Side-chain replacements in a minibinder against the SEC7 domain of IQ motif and SEC7 domain-containing protein 3

The target was the SEC7 domain of rat IQ motif and SEC7 domain-containing protein 3.

Target sequence: TLSTDTLRKRLYRIGLNLFNINPDKGIQFLISRGFIPDTPIGVAHFLLQRKGLSRQMIGEFLGNSKKQFNRDVLDCVVDEMDFSNMELDEALRKFQAHIRVQGEAQKVERLIEAFSQRYCMCNPEVVQQFHNPDTIFILAFAIILLNTDMYSPNIKPDRKMMLEDFIRNLRGVDDGADIPRELVVGIYERIQQK

Starting minibinder: SNLTPEERRERRAMRERAASAYRWLAAFEDEYGAENFRGVAEDLARLMAEAKNLEDVRMASIKSMLELFVVAQRLDREDDERRALGLDPDDDN

Structure prediction before any mutation:
Amino acid sequence: TLSTDTLRKRLYRIGLNLFNINPDKGIQFLISRGFIPDTPIGVAHFLLQRKGLSRQMIGEFLGNSKKQFNRDVLDCVVDEMDFSNMELDEALRKFQAHIRVQGEAQKVERLIEAFSQRYCMCNPEVVQQFHNPDTIFILAFAIILLNTDMYSPNIKPDRKMMLEDFIRNLRGVDDGADIPRELVVGIYERIQQK
Amino acid sequence: SNLTPEERRERRAMRERAASAYRWLAAFEDEYGAENFRGVAEDLARLMAEAKNLEDVRMASIKSMLELFVVAQRLDREDDERRALGLDPDDDN
Repeated sequence: TLSTDTLRKRLYRIGLNLFNINPDKGIQFLISRGFIPDTPIGVAHFLLQRKGLSRQMIGEFLGNSKKQFNRDVLDCVVDEMDFSNMELDEALRKFQAHIRVQGEAQKVERLIEAFSQRYCMCNPEVVQQFHNPDTIFILAFAIILLNTDMYSPNIKPDRKMMLEDFIRNLRGVDDGADIPRELVVGIYERIQQK
Repeated sequence: SNLTPEERRERRAMRERAASAYRWLAAFEDEYGAENFRGVAEDLARLMAEAKNLEDVRMASIKSMLELFVVAQRLDREDDERRALGLDPDDDN
């Protein structure tokens, strides 16, 4: 018969594969077999540290706003991320290195909400320059939309959003005031460089 | 009637936020085809007509941007699947 250590390695692999098919079942399996703690922080560490997990399935799990446990895990996940002294688009790229933002509207909104709140906590001086802290939340969606526009295979190159279009689309979004032009230009140019 | 400075700021903020939401919608309609965003356009128009203050306009704007992303992402995924199967009529396949 196989050694106890070999059998546990196989069970762990099965749990990882199950997570990548159905994240709720994968997490339940891993907890029930004692591979990860039954706590939000324990699951958050697993999601951030274990290689081979689908970023899409991490996003599906963390974006589930209907279960308090999943909401608590997302809070723990973002708490482990330090966005201090990062531009918003750079921070969002760091966030998405672990978590793919896609799917149903409520999941996307939950993920971006958690990201934006953490970004604001890490960069209070950036938030203070705006008339409304929700300006960061809107700007995060603008970054996502710009990235979609810029890199979608469905948009012809001559129709893609130019810098001046992006600036115009953001006019007045800070409670009637404009976001500083150099900030908007910096975001556009960094996303363009990808 | 005369508005206070505060009331003028709020009305301007509401107009600018609404204009921004419609500019994002128009860009995606032009880029992906307006037929794909009829639901988004109807929702945005309804929410803006019902809006009574800046917070209502802000929420409508956020919802519109979120819906634009979800629709665009779906359309991009569908084309990737079609392209992988060789069904894209624009490809030399």

All structures and binding changes described here were computed, and none was measured.

1. Glu31Arg reversed a charge on binder helix 1, where the glutamate lay against target Ile155 and near the like-charged Asp149. The variant was predicted to bind about as well as the start, which remained the working design. Arg31 formed a salt bridge with target Asp149 and a hydrogen bond to the Arg159 backbone. Binder Arg17, however, lost its polar links to target Val173 and Asp175, which may have offset the gain.

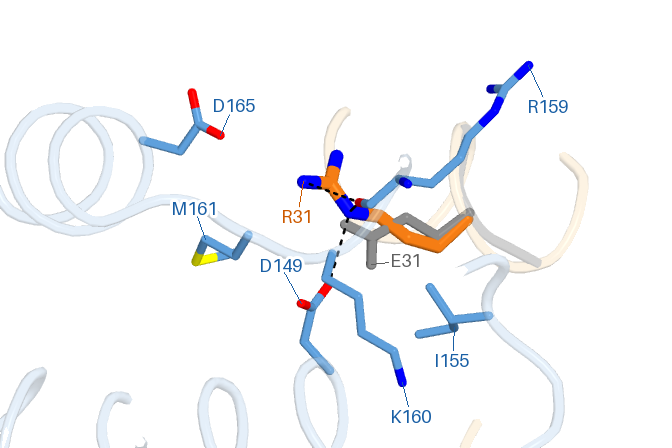
Glu31Arg, with the old side chain gray, the new one orange and target residues, including Asp149, Ile155 and Arg159, blue. The close-ups each come from a single predicted structure, whose polar contacts are dashed; the discussion ignores those that don't recur across predictions.

2. Glu16Pro replaced a helix 1 residue that rested on target Gly172. It had no appreciable effect on modelled binding and was not kept. The proline only grazed the target loop at Arg171, Gly172 and Gly176, suggesting that the glutamate had contributed little.

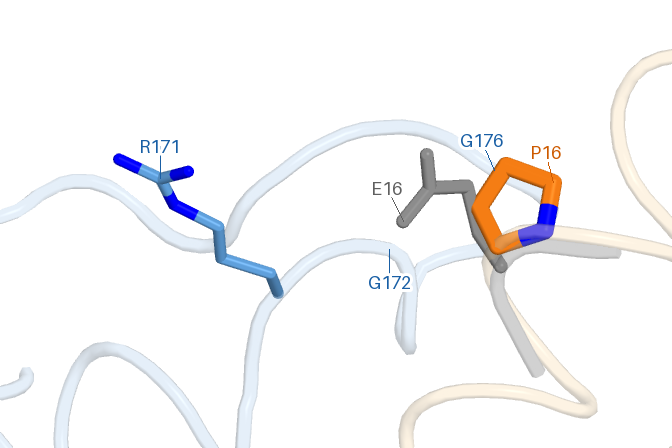
Glu16Pro beside target Arg171, Gly172 and Gly176.

3. Trp24Ile and Arg58Ala were made together. On helix 1, Trp24 sat among target Ala142, Leu145, Met161, Phe166 and Asn169 and hydrogen-bonded to the Asn169 backbone; on helix 3, Arg58 touched target Asp134 and paired with Asp175. Compared with the working design, the variant was predicted to lose a great deal of affinity, and it was dropped. No reliable binding arrangement emerged. Isoleucine probably could not fill the tryptophan's pocket, although the two replacements were not tested separately.

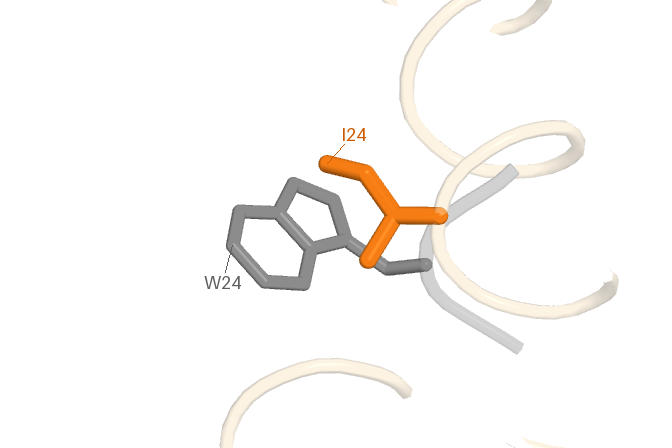
Trp24Ile, with the previous binder superposed on the new pose.

4. Asp30Ser changed a helix 1 residue salt-bridged to target Arg159. Its companion, Gln73His, changed a helix 3 residue that touched target Gln102 and hydrogen-bonded to the backbone of Val101 and Gly103. The computed result was a likely looser binder, so neither was retained. Ser30 held Arg159 through a backbone hydrogen bond, while His73 kept the Gln102 contact without either hydrogen bond. The polar losses at either site could have been responsible.

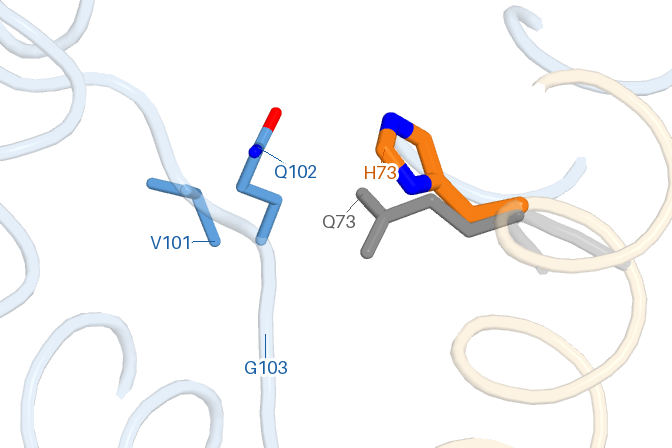
Gln73His beside target Val101, Gln102 and Gly103.

5. Ala13His enlarged a helix 1 side chain that lay against target Asp175. The prediction classed it as affinity-lowering, and alanine stayed. His13 reached the Asp175 backbone and Gly176, but binder Glu16 lost its contact with target Gly172, and binder Arg17 its polar links to the same loop. The ring may have displaced that loop enough to outweigh its own contacts.

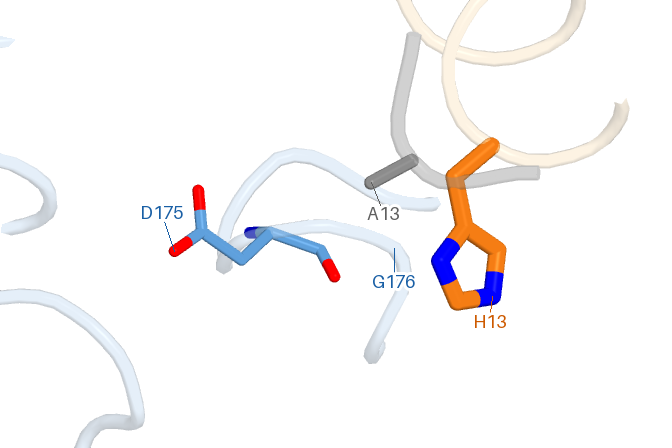
Ala13His beside target Asp175 and Gly176.

6. Glu31Arg returned with Arg58Met, replacing the glutamate near target Asp149 and the arginine that met target Asp134 and Asp175. This variant was predicted to bind better and became the working design. Arg31 again paired with Asp149, while Met58 stayed against Asp134 and gave up the salt bridge. Since Glu31Arg alone had been neutral, methionine appeared to make the difference, at least alongside Arg31. The contacts did not show why, though a neutral side chain is generally less costly to bury.

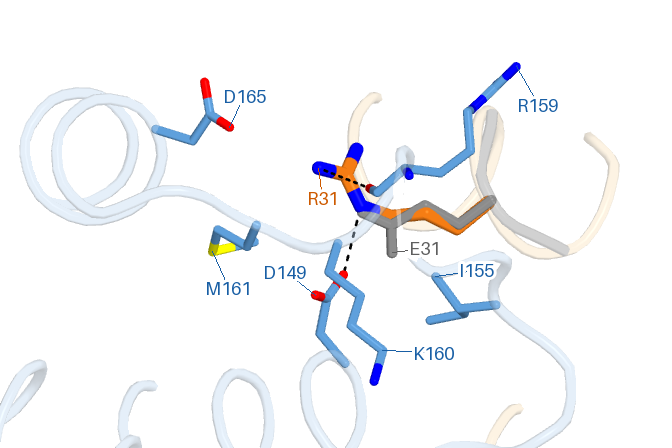
Glu31Arg among target Asp149, Ile155, Arg159 and their neighbours.

7. Ser61Val and Val70Asp both fell on helix 3, where Ser61 had no consistent partner and Val70 touched target Ala105. Their net effect on predicted binding was negligible, and neither was carried forward. Val61 reached target Ile138, but Asp70 only brushed Gly103, and binder Gln73 lost its hydrogen bonds to the target backbone. A nonpolar gain at one site may have balanced the losses at the other.

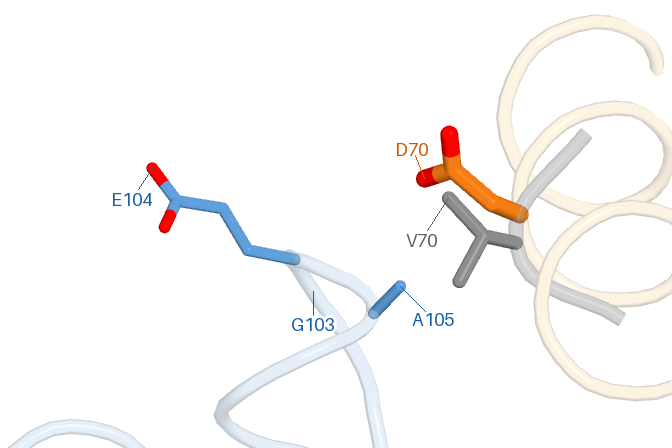
Val70Asp beside target Gly103, Glu104 and Ala105.

8. Asp30Ser was next paired with Phe69Tyr. Asp30 held target Arg159 by a salt bridge and a backbone hydrogen bond, and Phe69, on helix 3, lay against target Val108 and Ile144. The pair was expected to roughly preserve affinity, leaving the working design unchanged. Tyr69 kept the ring's packing and added a hydrogen bond to the target Val101 backbone, while Ser30 still hydrogen-bonded to Arg159. Either both were tolerated or their effects cancelled.

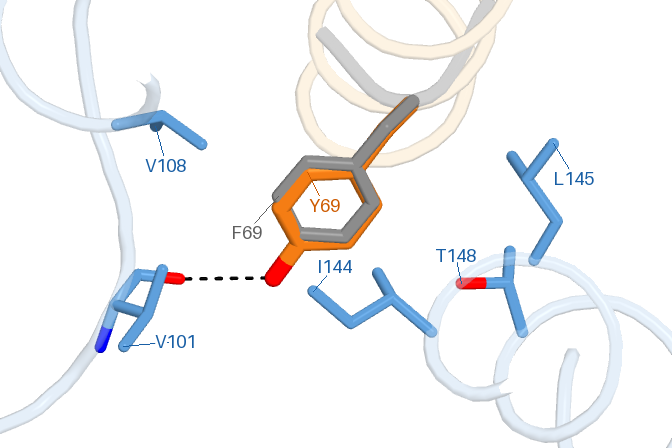
Phe69Tyr among target Val101, Val108, Ile144, Leu145 and Thr148.

9. Arg31Asp and Met58His replaced the arginine that engaged target Asp149, Ile155 and Arg159 and the methionine resting on target Asp134. The modelled binder was likely far looser than the working design and was discarded. It could not be placed on the target with confidence. Repulsion between Asp31 and target Asp149 was plausible, but glutamate had been tolerated there, so the shorter side chain or His58 may also have mattered.

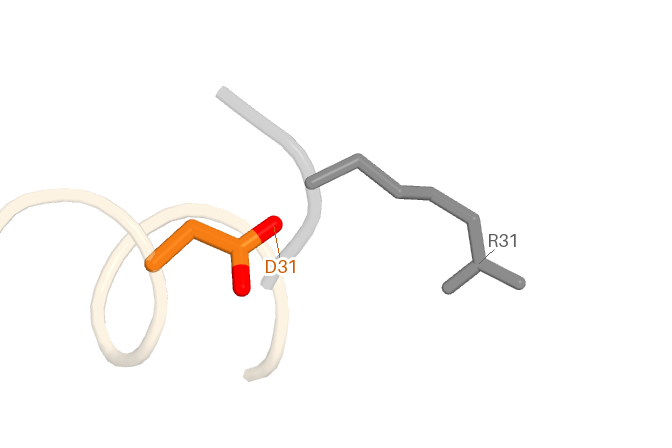
Arg31Asp, with the previous binder superposed on the new pose.

10. Asp30Ser was combined with Gln73Met, again altering the binder's links to target Arg159 and the Val101 to Gly103 loop. The variant was predicted to be affinity-lowering and was set aside. Ser30 hydrogen-bonded to Arg159, and Met73 lay against Gln102 and Gly103 but made no hydrogen bonds. Because Asp30Ser had also appeared in a neutral variant, losing the glutamine amide seemed the likelier cause, here as with histidine.

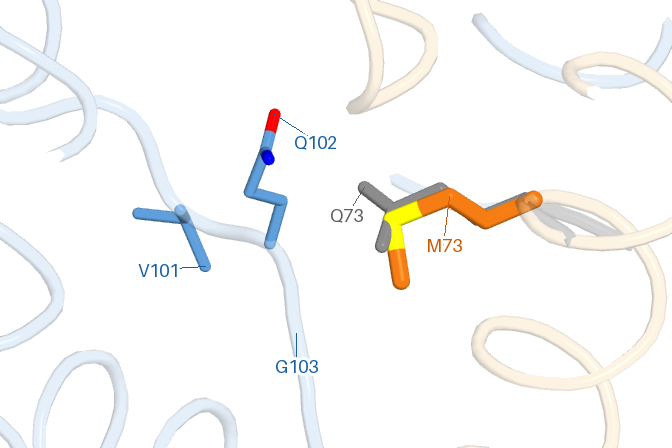
Gln73Met beside target Val101, Gln102 and Gly103.

11. Arg23Gln shortened a helix 1 residue that touched target Arg168 and Asn169 and hydrogen-bonded to the backbone of Arg168 and Arg171. The computed interface bound much as before, so arginine remained. Gln23 hydrogen-bonded instead to target Asn169 and the Asp165 backbone, apparently exchanging one set of polar contacts for a comparable one.

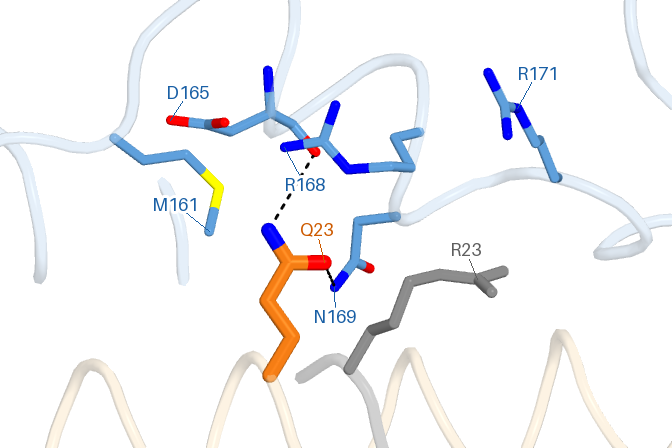
Arg23Gln among target Met161, Asp165, Arg168, Asn169 and Arg171.

12. Arg17Val removed a helix 1 arginine that hydrogen-bonded to the target Val173 backbone and formed a salt bridge with Asp175. The replacement was favorable for predicted binding and joined the working design. Val17 packed against Val173, and binder Met58 gained a contact with target Asn132. A compact nonpolar contact was probably worth more here than polar bonds that required ordering a long side chain in competition with water.

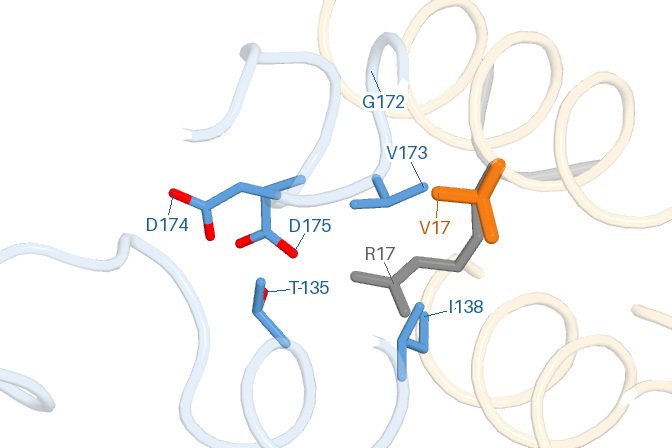
Arg17Val beside target Thr135, Ile138 and Gly172 through Asp175.

13. Glu16Leu came with Leu66Ala. Glu16 lay on target Gly172 and Gly176, while Leu66, on helix 3, contacted target Ala105, Val108, Glu109 and Phe141. Compared with the working design, the pair was predicted to enhance affinity slightly, and both were kept. Leu16 covered the same glycines, and Ala66 retained only Phe141. Binder Arg12, Ile62 and Val70 gained contacts with target Gly176, Glu109 and Gly103, respectively, although others were lost, including the hydrogen bond from binder Gln73 to Gly103. The helices may have settled a little differently, but neither replacement could be credited alone.

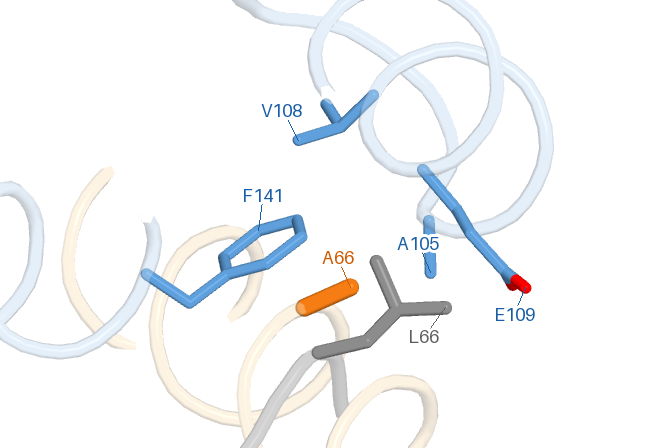
Leu66Ala among target Ala105, Val108, Glu109 and Phe141.

14. Leu16Ala and Ser61Met changed the leucine over target Gly172 and Gly176 and a serine that scarcely reached target Ile138. The prediction put this binder about on par with the working design, and it was not adopted. Met61 packed against target Ile138 and Val173, while Ala16 kept only Gly172. Added packing at one position may have compensated for its loss at the other.

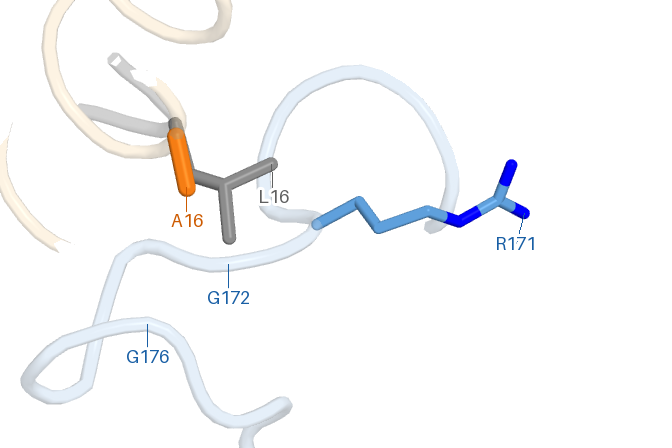
Leu16Ala beside target Arg171, Gly172 and Gly176.

The best design was variant 13, which carried Glu16Leu, Arg17Val, Glu31Arg, Arg58Met and Leu66Ala and was predicted to bind far better than the start, with a confidently modelled interface.

Final sequence: SNLTPEERRERRAMRLVAASAYRWLAAFEDRYGAENFRGVAEDLARLMAEAKNLEDVMMASIKSMAELFVVAQRLDREDDERRALGLDPDDDN

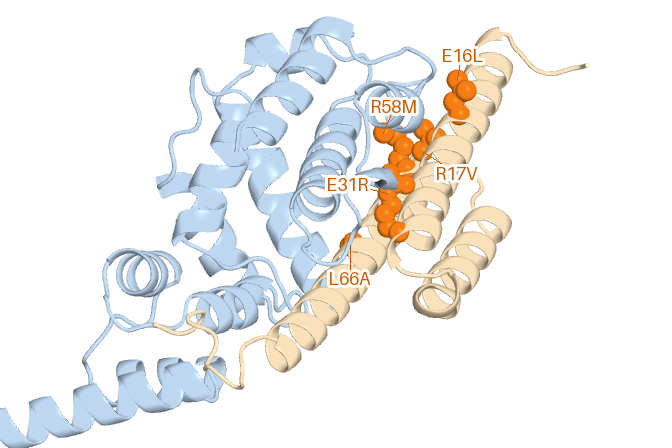
The final complex, with the target pale blue, the binder pale orange and side chains that differ from the start as orange spheres.

Taken together, the predictions favored a nonpolar core, with binder Trp24 in the pocket by target Leu145 and Phe166, and binder Ile62, Met65 and Phe69 along target Ile138, Phe141 and Ile144. Of these, Ile62 and Met65 were never varied. Around the core, they favored valine at binder position 17 against target Val173, methionine at 58 together with arginine at 31 opposite target Asp149, and, slightly, leucine at 16 with alanine at 66. Position 13 did better with alanine than histidine, and position 73 appeared to need an amide able to bond to the target backbone. Positions 16 and 23 were more forgiving. The combinations to avoid were Trp24Ile with Arg58Ala, Arg31Asp with Met58His and, less severely, Asp30Ser with histidine or methionine at 73.